The target is an EthD family reductase from Halioglobus maricola.

Target sequence: MLGEHIVIKLVYCIAKRDDVDLADFYRIWLEEHGPLVKSLASDLQAVKYVQSHTILPQVNQMFKGARDGLGDPFEGITEVWWESEEDLTQALQTPEGLRAAARLVEDESRIIDFAKSRVFMTEEHTIF

Starting antibody Fv, numbered sequentially along each chain: VH: QVQLQESGPGLVAPSQSLSITCTVSGFSVEDYLLNWVRQPPGKGLEWLGMIAWFNATFYNSALKSRLSISKDNSKSQVFLKMNSLHTDDTARYYCARANYTYFKYWGQGTTLTVSS VL: DIVLTQSPASLSASVGETVTITCRASGNIESFLAWYQQKQGKSPQLLVYYASRLADGVPSRFSGSGSGTQYSLKINSLQPEDFGSYYCQHSYDYPFTFGGGTKLEIK

Predicted structure:
Amino acid sequence: MLGEHIVIKLVYCIAKRDDVDLADFYRIWLEEHGPLVKSLASDLQAVKYVQSHTILPQVNQMFKGARDGLGDPFEGITEVWWESEEDLTQALQTPEGLRAAARLVEDESRIIDFAKSRVFMTEEHTIF
Amino acid sequence: QVQLQESGPGLVAPSQSLSITCTVSGFSVEDYLLNWVRQPPGKGLEWLGMIAWFNATFYNSALKSRLSISKDNSKSQVFLKMNSLHTDDTARYYCARANYTYFKYWGQGTTLTVSS
Amino acid sequence: DIVLTQSPASLSASVGETVTITCRASGNIESFLAWYQQKQGKSPQLLVYYASRLADGVPSRFSGSGSGTQYSLKINSLQPEDFGSYYCQHSYDYPFTFGGGTKLEIK
């Protein structure tokens, strides 16, 4: 759809640092990092932020057992939405947006293993 | 290995224009923030400007009217252009790669002398 | 523009001493401050970023601290290789600016 603004979503598959306790990881992520993201949302021009914490480890092992070579689950995912690609790219061309991005990366480094994590942009296609 | 190397004319007359090239290897100029910094002889560091993602450019306020930064991704090069040179523009010119906010990788610098 | 004022402009100290260099910003820079070491005739080298984070390969005798408008670089147990010039730099807003520098000489 040329010329349309298409909602886009960042997906961040998060691996915990080995030296952070699992309970501390989820607490810091939700109670410290989450509020920081909320406070910076307007500088990033982000319109929605959701944390999904990994649960049900026995069910996750069942999923893994059914698929040869499937890696271990991440400790969770972060999703962030923008109204358009232009909003995201415009935010990253401003001093306040660059500052917000830098602050978030520094805060993430307290609990996230970047080498084991993956982040990428997506476009949603609702099936049901 | 990340490397940056500056090259330029060395000696230029006042009122002329300067072009300095930063040639990089070990990374794509599309993916990083490339900065120019100069240092007059015996003096401190002065930030000149930056080219960021999507060709956004930011410049030193005092020099903005005389500066232009551009890049050629296919040649792995970033260019600093400066017009209306003065003898006060005599300095060592560095390019540096930023990770958002700080400069971990620097070139060795190239000296420009502005003299009659 | 945010102005960074470094002090002292020059400093002499002996091997084994501890020194502190300060950097004052004309406005709140929210810890977006880096420290660089520059030896005579060489390119600057990053020491500290985000006010207190040590860059890879930098000895632990270096430390940064501060917040708001006041920042410091501390060098414990000076070594002969530590002499040279030191610069602070902010990245809070554009333009980025450097402090005026501190020349550290070893007695």

All structures and outcomes here are computational predictions, assessed at the binding interface rather than measured.

## Candidate 1

Q: What does heavy F54N + light F32D do to the starting design?

A: Predicted binding is much weaker. Heavy F54 originally rests on target T89 and Q93, and light F32 on target R99. Losing both rings may remove important packing, but the candidate cannot be placed reliably, so its contacts are unknown.

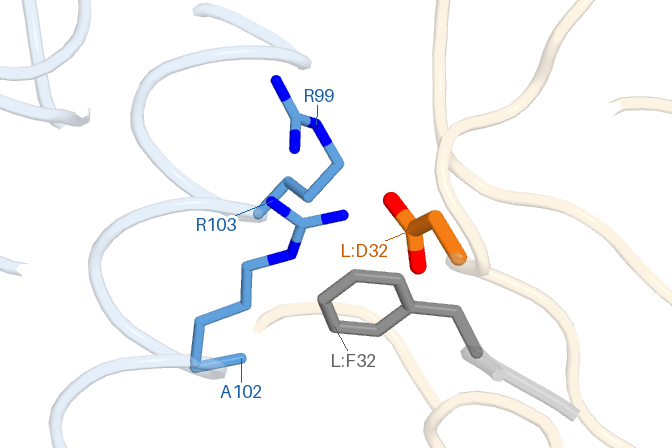
Light F32D is shown near target R99, A102 and R103, with the old side chain gray, the new one orange and target residues blue. Dashes in these pictures mark polar contacts in a single prediction; the text goes by what most predictions agree on, which may be fewer bonds.

## Candidate 2

Q: How does heavy Y100R + heavy T101V + light F32Y + light R53K fare?

A: The modelled interface deteriorates. Heavy Y100 covers a nonpolar helical patch of target L98, A101, A102 and V105, while arginine reaches only A102 and V105. Heavy V101 shifts from target A102 to L98. Light Y32 adds a hydrogen bond to the backbone of target R99, and light K53 keeps the salt bridge to target E106. A charge on the nonpolar patch is a plausible cost.

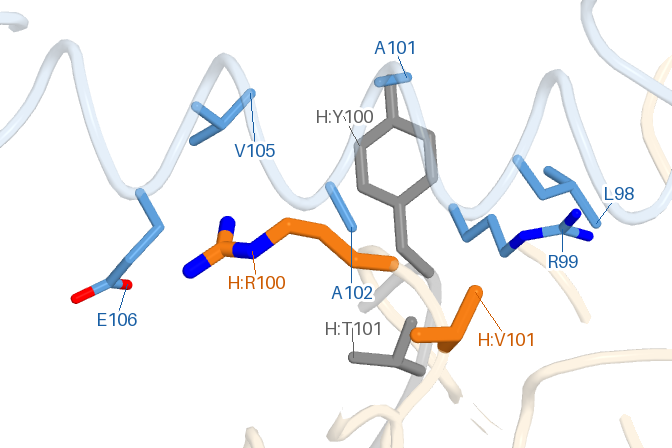
Heavy Y100R + heavy T101V is shown against target L98, A101, A102 and V105.

## Candidate 3

Q: What follows from heavy W53I + light E30F + light F32P + light Y50I?

A: Predicted binding is far weaker, and no dependable arrangement emerges. The replacements remove the rings of heavy W53 on target L98, light F32 on target R99, and light Y50 on target R103 and E106. Those losses probably matter more than light E30, which has no steady contact.

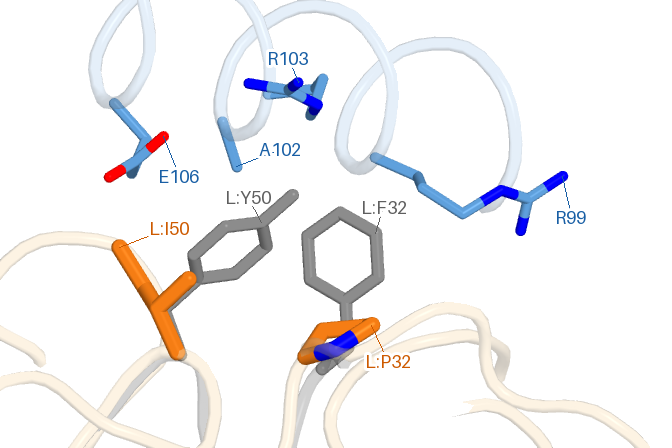
Light Y50I + light F32P is overlaid on the earlier design's pose beside target R99, R103 and E106.

## Candidate 4

Q: What happens with heavy T101L + light E30D?

A: The modelled interface improves, making this the current lead. Where heavy T101 touches only target A102, the larger, nonpolar leucine also reaches L98 and R99. Light position 30 makes no steady contact either way, so leucine is the likelier cause. Heavy F58 also gains packing on target Q93, and light Y94 bonds to that residue's backbone while leaving target L98.

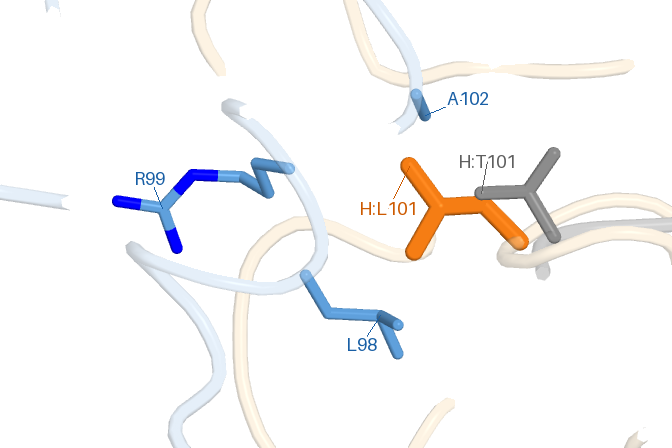
Heavy T101L is shown with target L98, R99 and A102.

## Candidate 5

Q: How does the current lead respond to heavy Y100G + light F32Q?

A: Its modelled interface deteriorates sharply. Glycine has no side chain to cover the target's nonpolar patch. Light F32 lies against target R99 and R103, whereas glutamine only grazes R99. Both losses probably contribute.

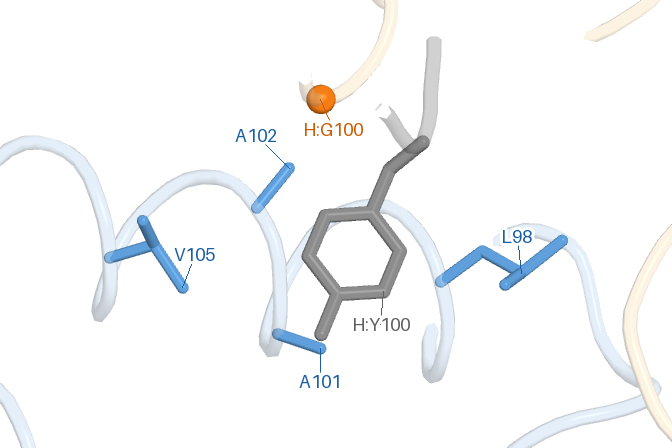
Heavy Y100G is shown facing target L98, A101, A102 and V105.

## Candidate 6

Q: What about heavy F58H + heavy Y100I + light F32D + light Y94W?

A: Predicted binding is about the same, so the current lead stays. Heavy I100 holds the nonpolar patch except for target V105, and heavy H58 only brushes target Q93. Light D32 forms salt bridges with target R99 and R103, while light W94 trades the backbone hydrogen bond for packing on target L98. Gains and losses appear to cancel.

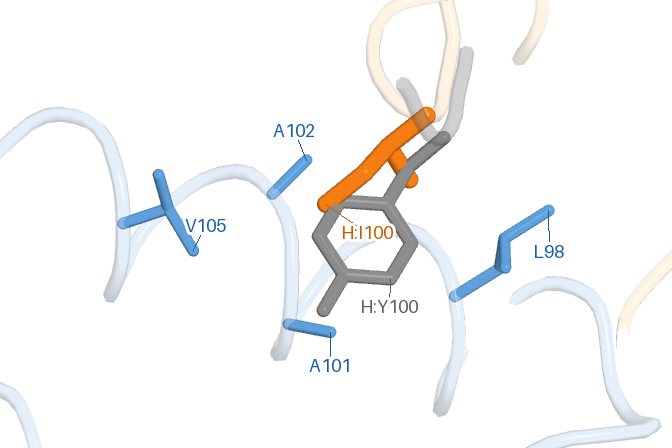
Heavy Y100I is shown beside target L98, A101, A102 and V105.

## Candidate 7

Q: What is the effect of heavy L101I + light Y50Q?

A: The modelled interface holds roughly level, and neither replacement is kept. Isoleucine meets the same target residues as leucine. Light Q50 loses tyrosine's hydrogen bond and most of its packing with target R103, suggesting that this bond is dispensable here.

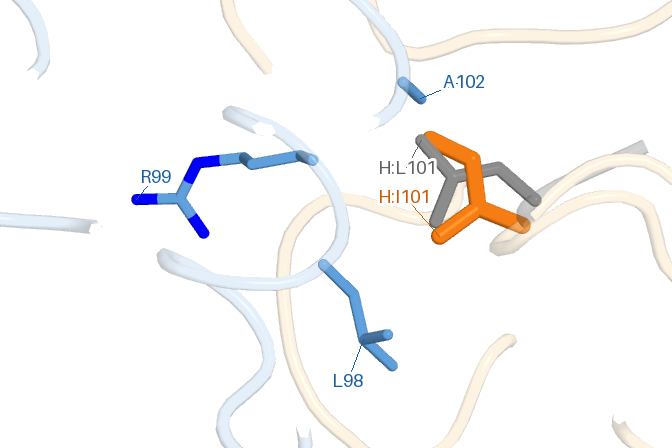
Heavy L101I is shown with target L98, R99 and A102.

## Candidate 8

Q: How does light F32Q + light Y49R compare?

A: Predicted binding is weaker. In the framework, light R49 turns a hydrogen bond with target E106 into a salt bridge, but light Q32 only skims target R99 and R103. The new charge pair apparently cannot repay the lost ring packing.

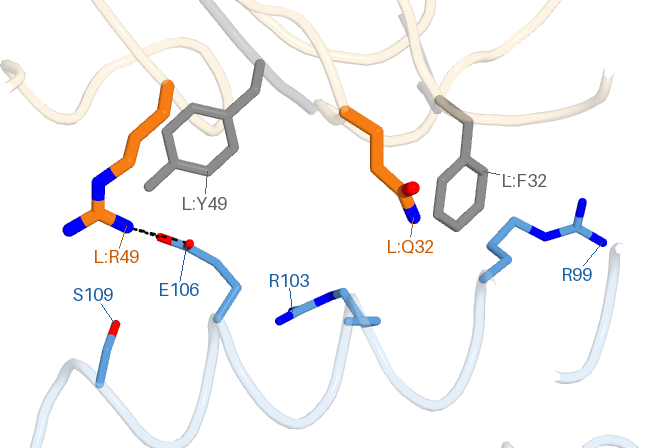
Light F32Q + light Y49R is shown near target R99, R103 and E106.

## Candidate 9

Q: What comes of heavy F54N + heavy Y100M?

A: The modelled interface deteriorates greatly. Flexible methionine retains only target A101 from the nonpolar patch. Heavy N54 exchanges packing on target T89 for a hydrogen bond to Q93, and heavy W53 loses target L98. Reduced nonpolar coverage is the likely problem.

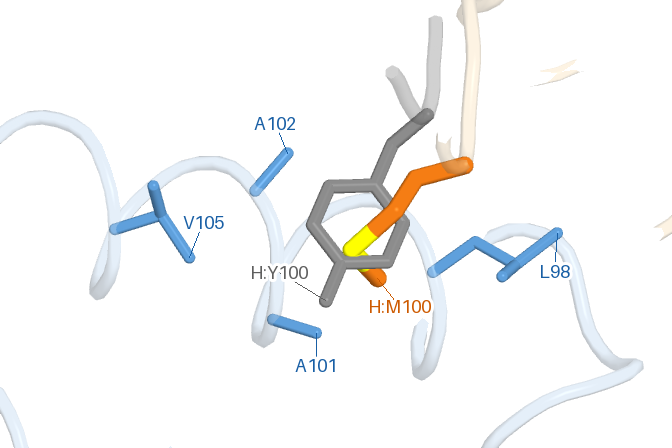
Heavy Y100M is shown against target L98, A101, A102 and V105.

## Candidate 10

Q: How does heavy V29P + heavy Y100L + heavy Y102K + light R53K fare?

A: Predicted binding is stronger, and this becomes the current lead. Heavy L100 gives up target L98 but keeps A101, A102 and V105. Light K53 still touches target E106, without the salt bridge. Heavy positions 29 and 102 have no steady contact before or after. Light D30 gains a salt bridge and a backbone hydrogen bond with target R103, which may help, though no single replacement can be credited.

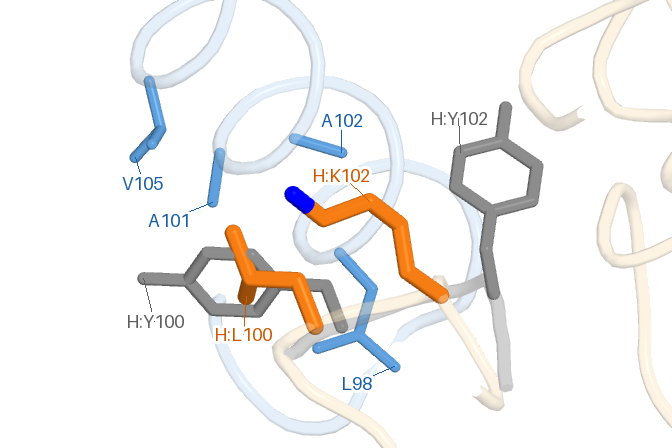
Heavy Y100L + heavy Y102K is shown with target L98, A101, A102 and V105.

## Candidate 11

Q: What does heavy F54E + heavy L101V do?

A: It makes predicted binding much weaker. Heavy E54 hydrogen-bonds to target T89, where the ring used to rest, but sits near target E85, which probably repels it. The shorter heavy V101 touches target A102 instead of L98 and R99, and heavy W53 also leaves target L98.

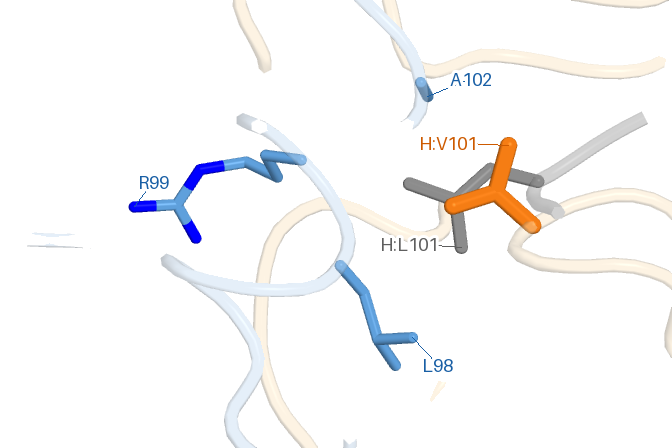
Heavy L101V is shown beside target L98, R99 and A102.

## Candidate 12

Q: What happens with heavy L100F + light F32L?

A: The modelled interface deteriorates severely. Heavy F100 adds contact with target L98, but light L32 keeps only target R99, losing R103. Light D30 also loses its backbone hydrogen bond to that arginine. The looser hold on target R103 may outweigh the extra packing.

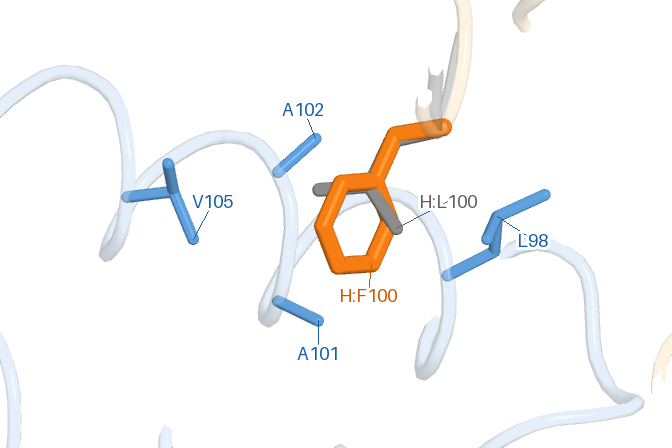
Heavy L100F is shown facing target L98, A101, A102 and V105.

## Candidate 13

Q: What about heavy F54R + light Y94L?

A: Predicted binding is far weaker. Heavy R54 leaves target T89 for salt bridges with E85 and E86. Light L94 still meets target P95 but has no hydroxyl for the Q93 backbone. Packing on target Q93, R103 and V105 is lost elsewhere, and the salt bridges seem unable to compensate.

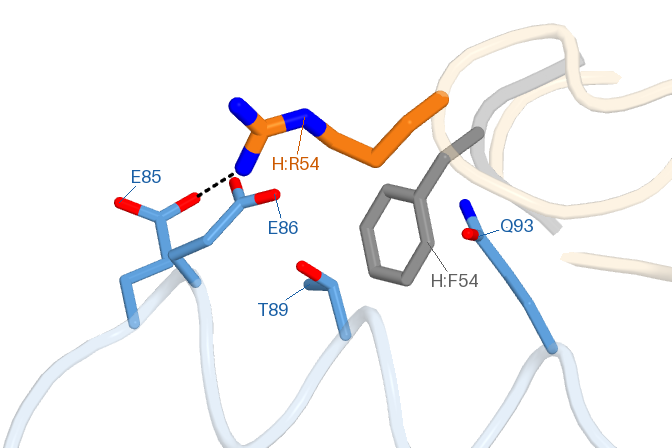
Heavy F54R is shown near target E85, E86, T89 and Q93.

## Candidate 14

Q: What follows from heavy L33P + heavy L100I + heavy L101V + light Y49F?

A: The modelled interface deteriorates. Heavy I100 gains target L98 as heavy P33 loses it, and heavy V101 falls short of target R99. Light position 49 remains marginal at target E106, while light Y94 loses its bond to target Q93. Valine's shorter reach may be part of the cost.

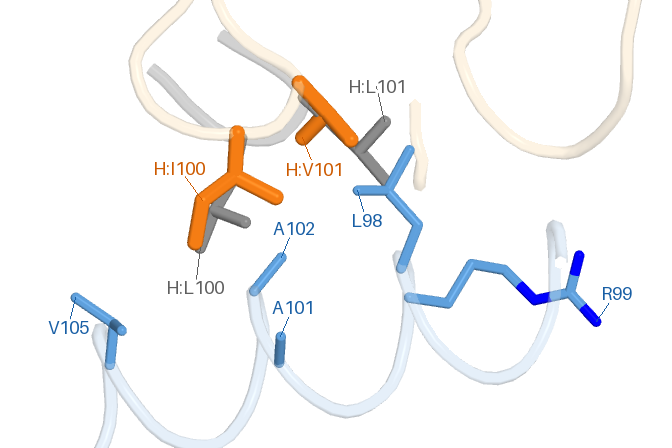
Heavy L100I + heavy L101V is shown with target L98, R99, A101, A102 and V105.

## Candidate 15

Q: How does heavy F54S + light F32W compare?

A: Predicted binding is essentially unchanged, and the current lead stays. The larger light W32 adds target A102 to R99 and R103, and heavy S54 swaps packing on target T89 for a hydrogen bond to Q93. Light D30 loses its bonds to target R103, perhaps offsetting any gain.

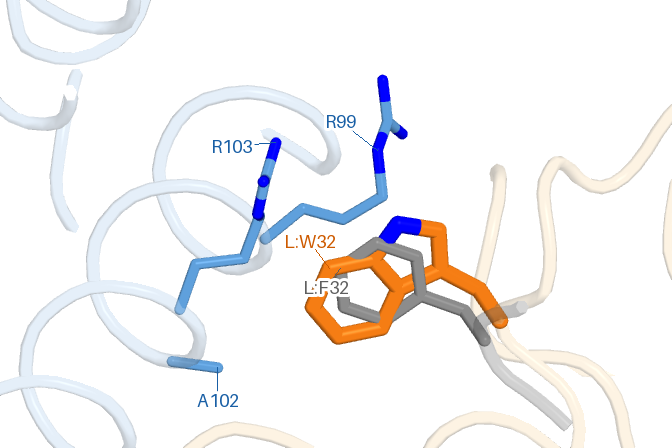
Light F32W is shown against target R99, A102 and R103.

## Candidate 16

Q: What is the effect of heavy A52G + heavy W53Y?

A: The modelled interface improves, and both replacements enter the current lead. Heavy Y53 keeps tryptophan's contact with target L98 but drops L92. Heavy position 52 has no steady contact in either form. These contacts do not explain the gain.

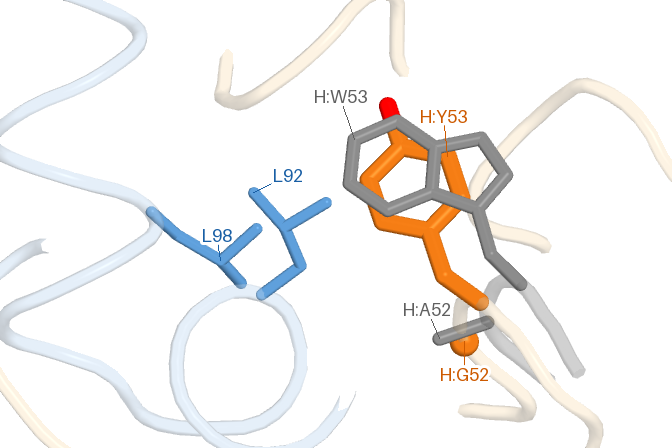
Heavy A52G + heavy W53Y is shown beside target L92 and L98.

## Candidate 17

Q: What comes of heavy L33E + light Y50A?

A: Predicted binding is weaker. Light Y50 now rests on target A102 and E106, and alanine reaches neither. Heavy E33, like the leucine before it, only grazes target L98, but brings a charge near that nonpolar side chain. Either replacement could be responsible.

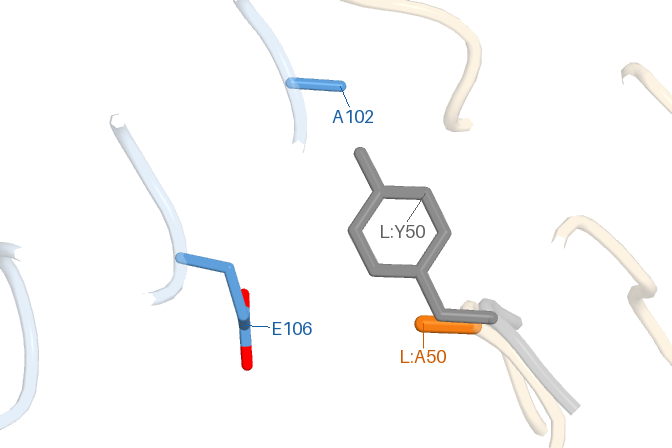
Light Y50A is shown with target A102 and E106.

## What the predictions favor

Candidate 16 is the best design overall, with far stronger predicted binding than the start. It carries heavy V29P + A52G + W53Y + Y100L + T101L + Y102K and light E30D + R53K.

Final sequence: VH: QVQLQESGPGLVAPSQSLSITCTVSGFSPEDYLLNWVRQPPGKGLEWLGMIGYFNATFYNSALKSRLSISKDNSKSQVFLKMNSLHTDDTARYYCARANLLKFKYWGQGTTLTVSS VL: DIVLTQSPASLSASVGETVTITCRASGNIDSFLAWYQQKQGKSPQLLVYYASKLADGVPSRFSGSGSGTQYSLKINSLQPEDFGSYYCQHSYDYPFTFGGGTKLEIK

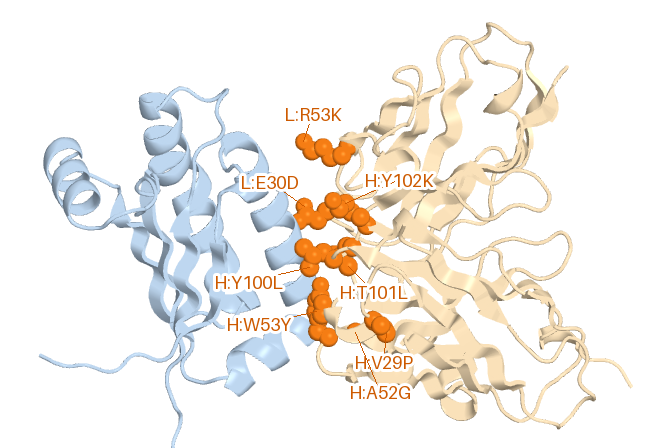
The whole final complex is shown with the target pale blue, the binder pale orange and side chains that differ from the start as orange spheres.

Because every candidate combines replacements, preferences at single positions are inferences. The predictions favor nonpolar coverage of the target helix from L98 to V105: leucine at heavy 100, leucine or isoleucine at heavy 101, and a ring such as tyrosine at heavy 53. Alongside, heavy F54 covers target T89 and L92, heavy A56 and F58 meet target Q93, and light Y94 bonds to that residue's backbone while resting on target P95.

At the target's charged residues, they favor rings supported by opposite charges. Light F32 and Y92 lie against target R99, light F32 and D30 hold target R103, and light Y50 and K53 meet target E106. Tryptophan or aspartate at light 32, and serine at heavy 54, are tolerated in particular combinations.

The predictions disfavor designs with glycine, methionine or arginine at heavy 100, valine at heavy 101, asparagine or a charge at heavy 54, or glutamine at light 32. Above all, they favor preserving broad packing, since a new salt bridge or hydrogen bond seldom makes up for its loss.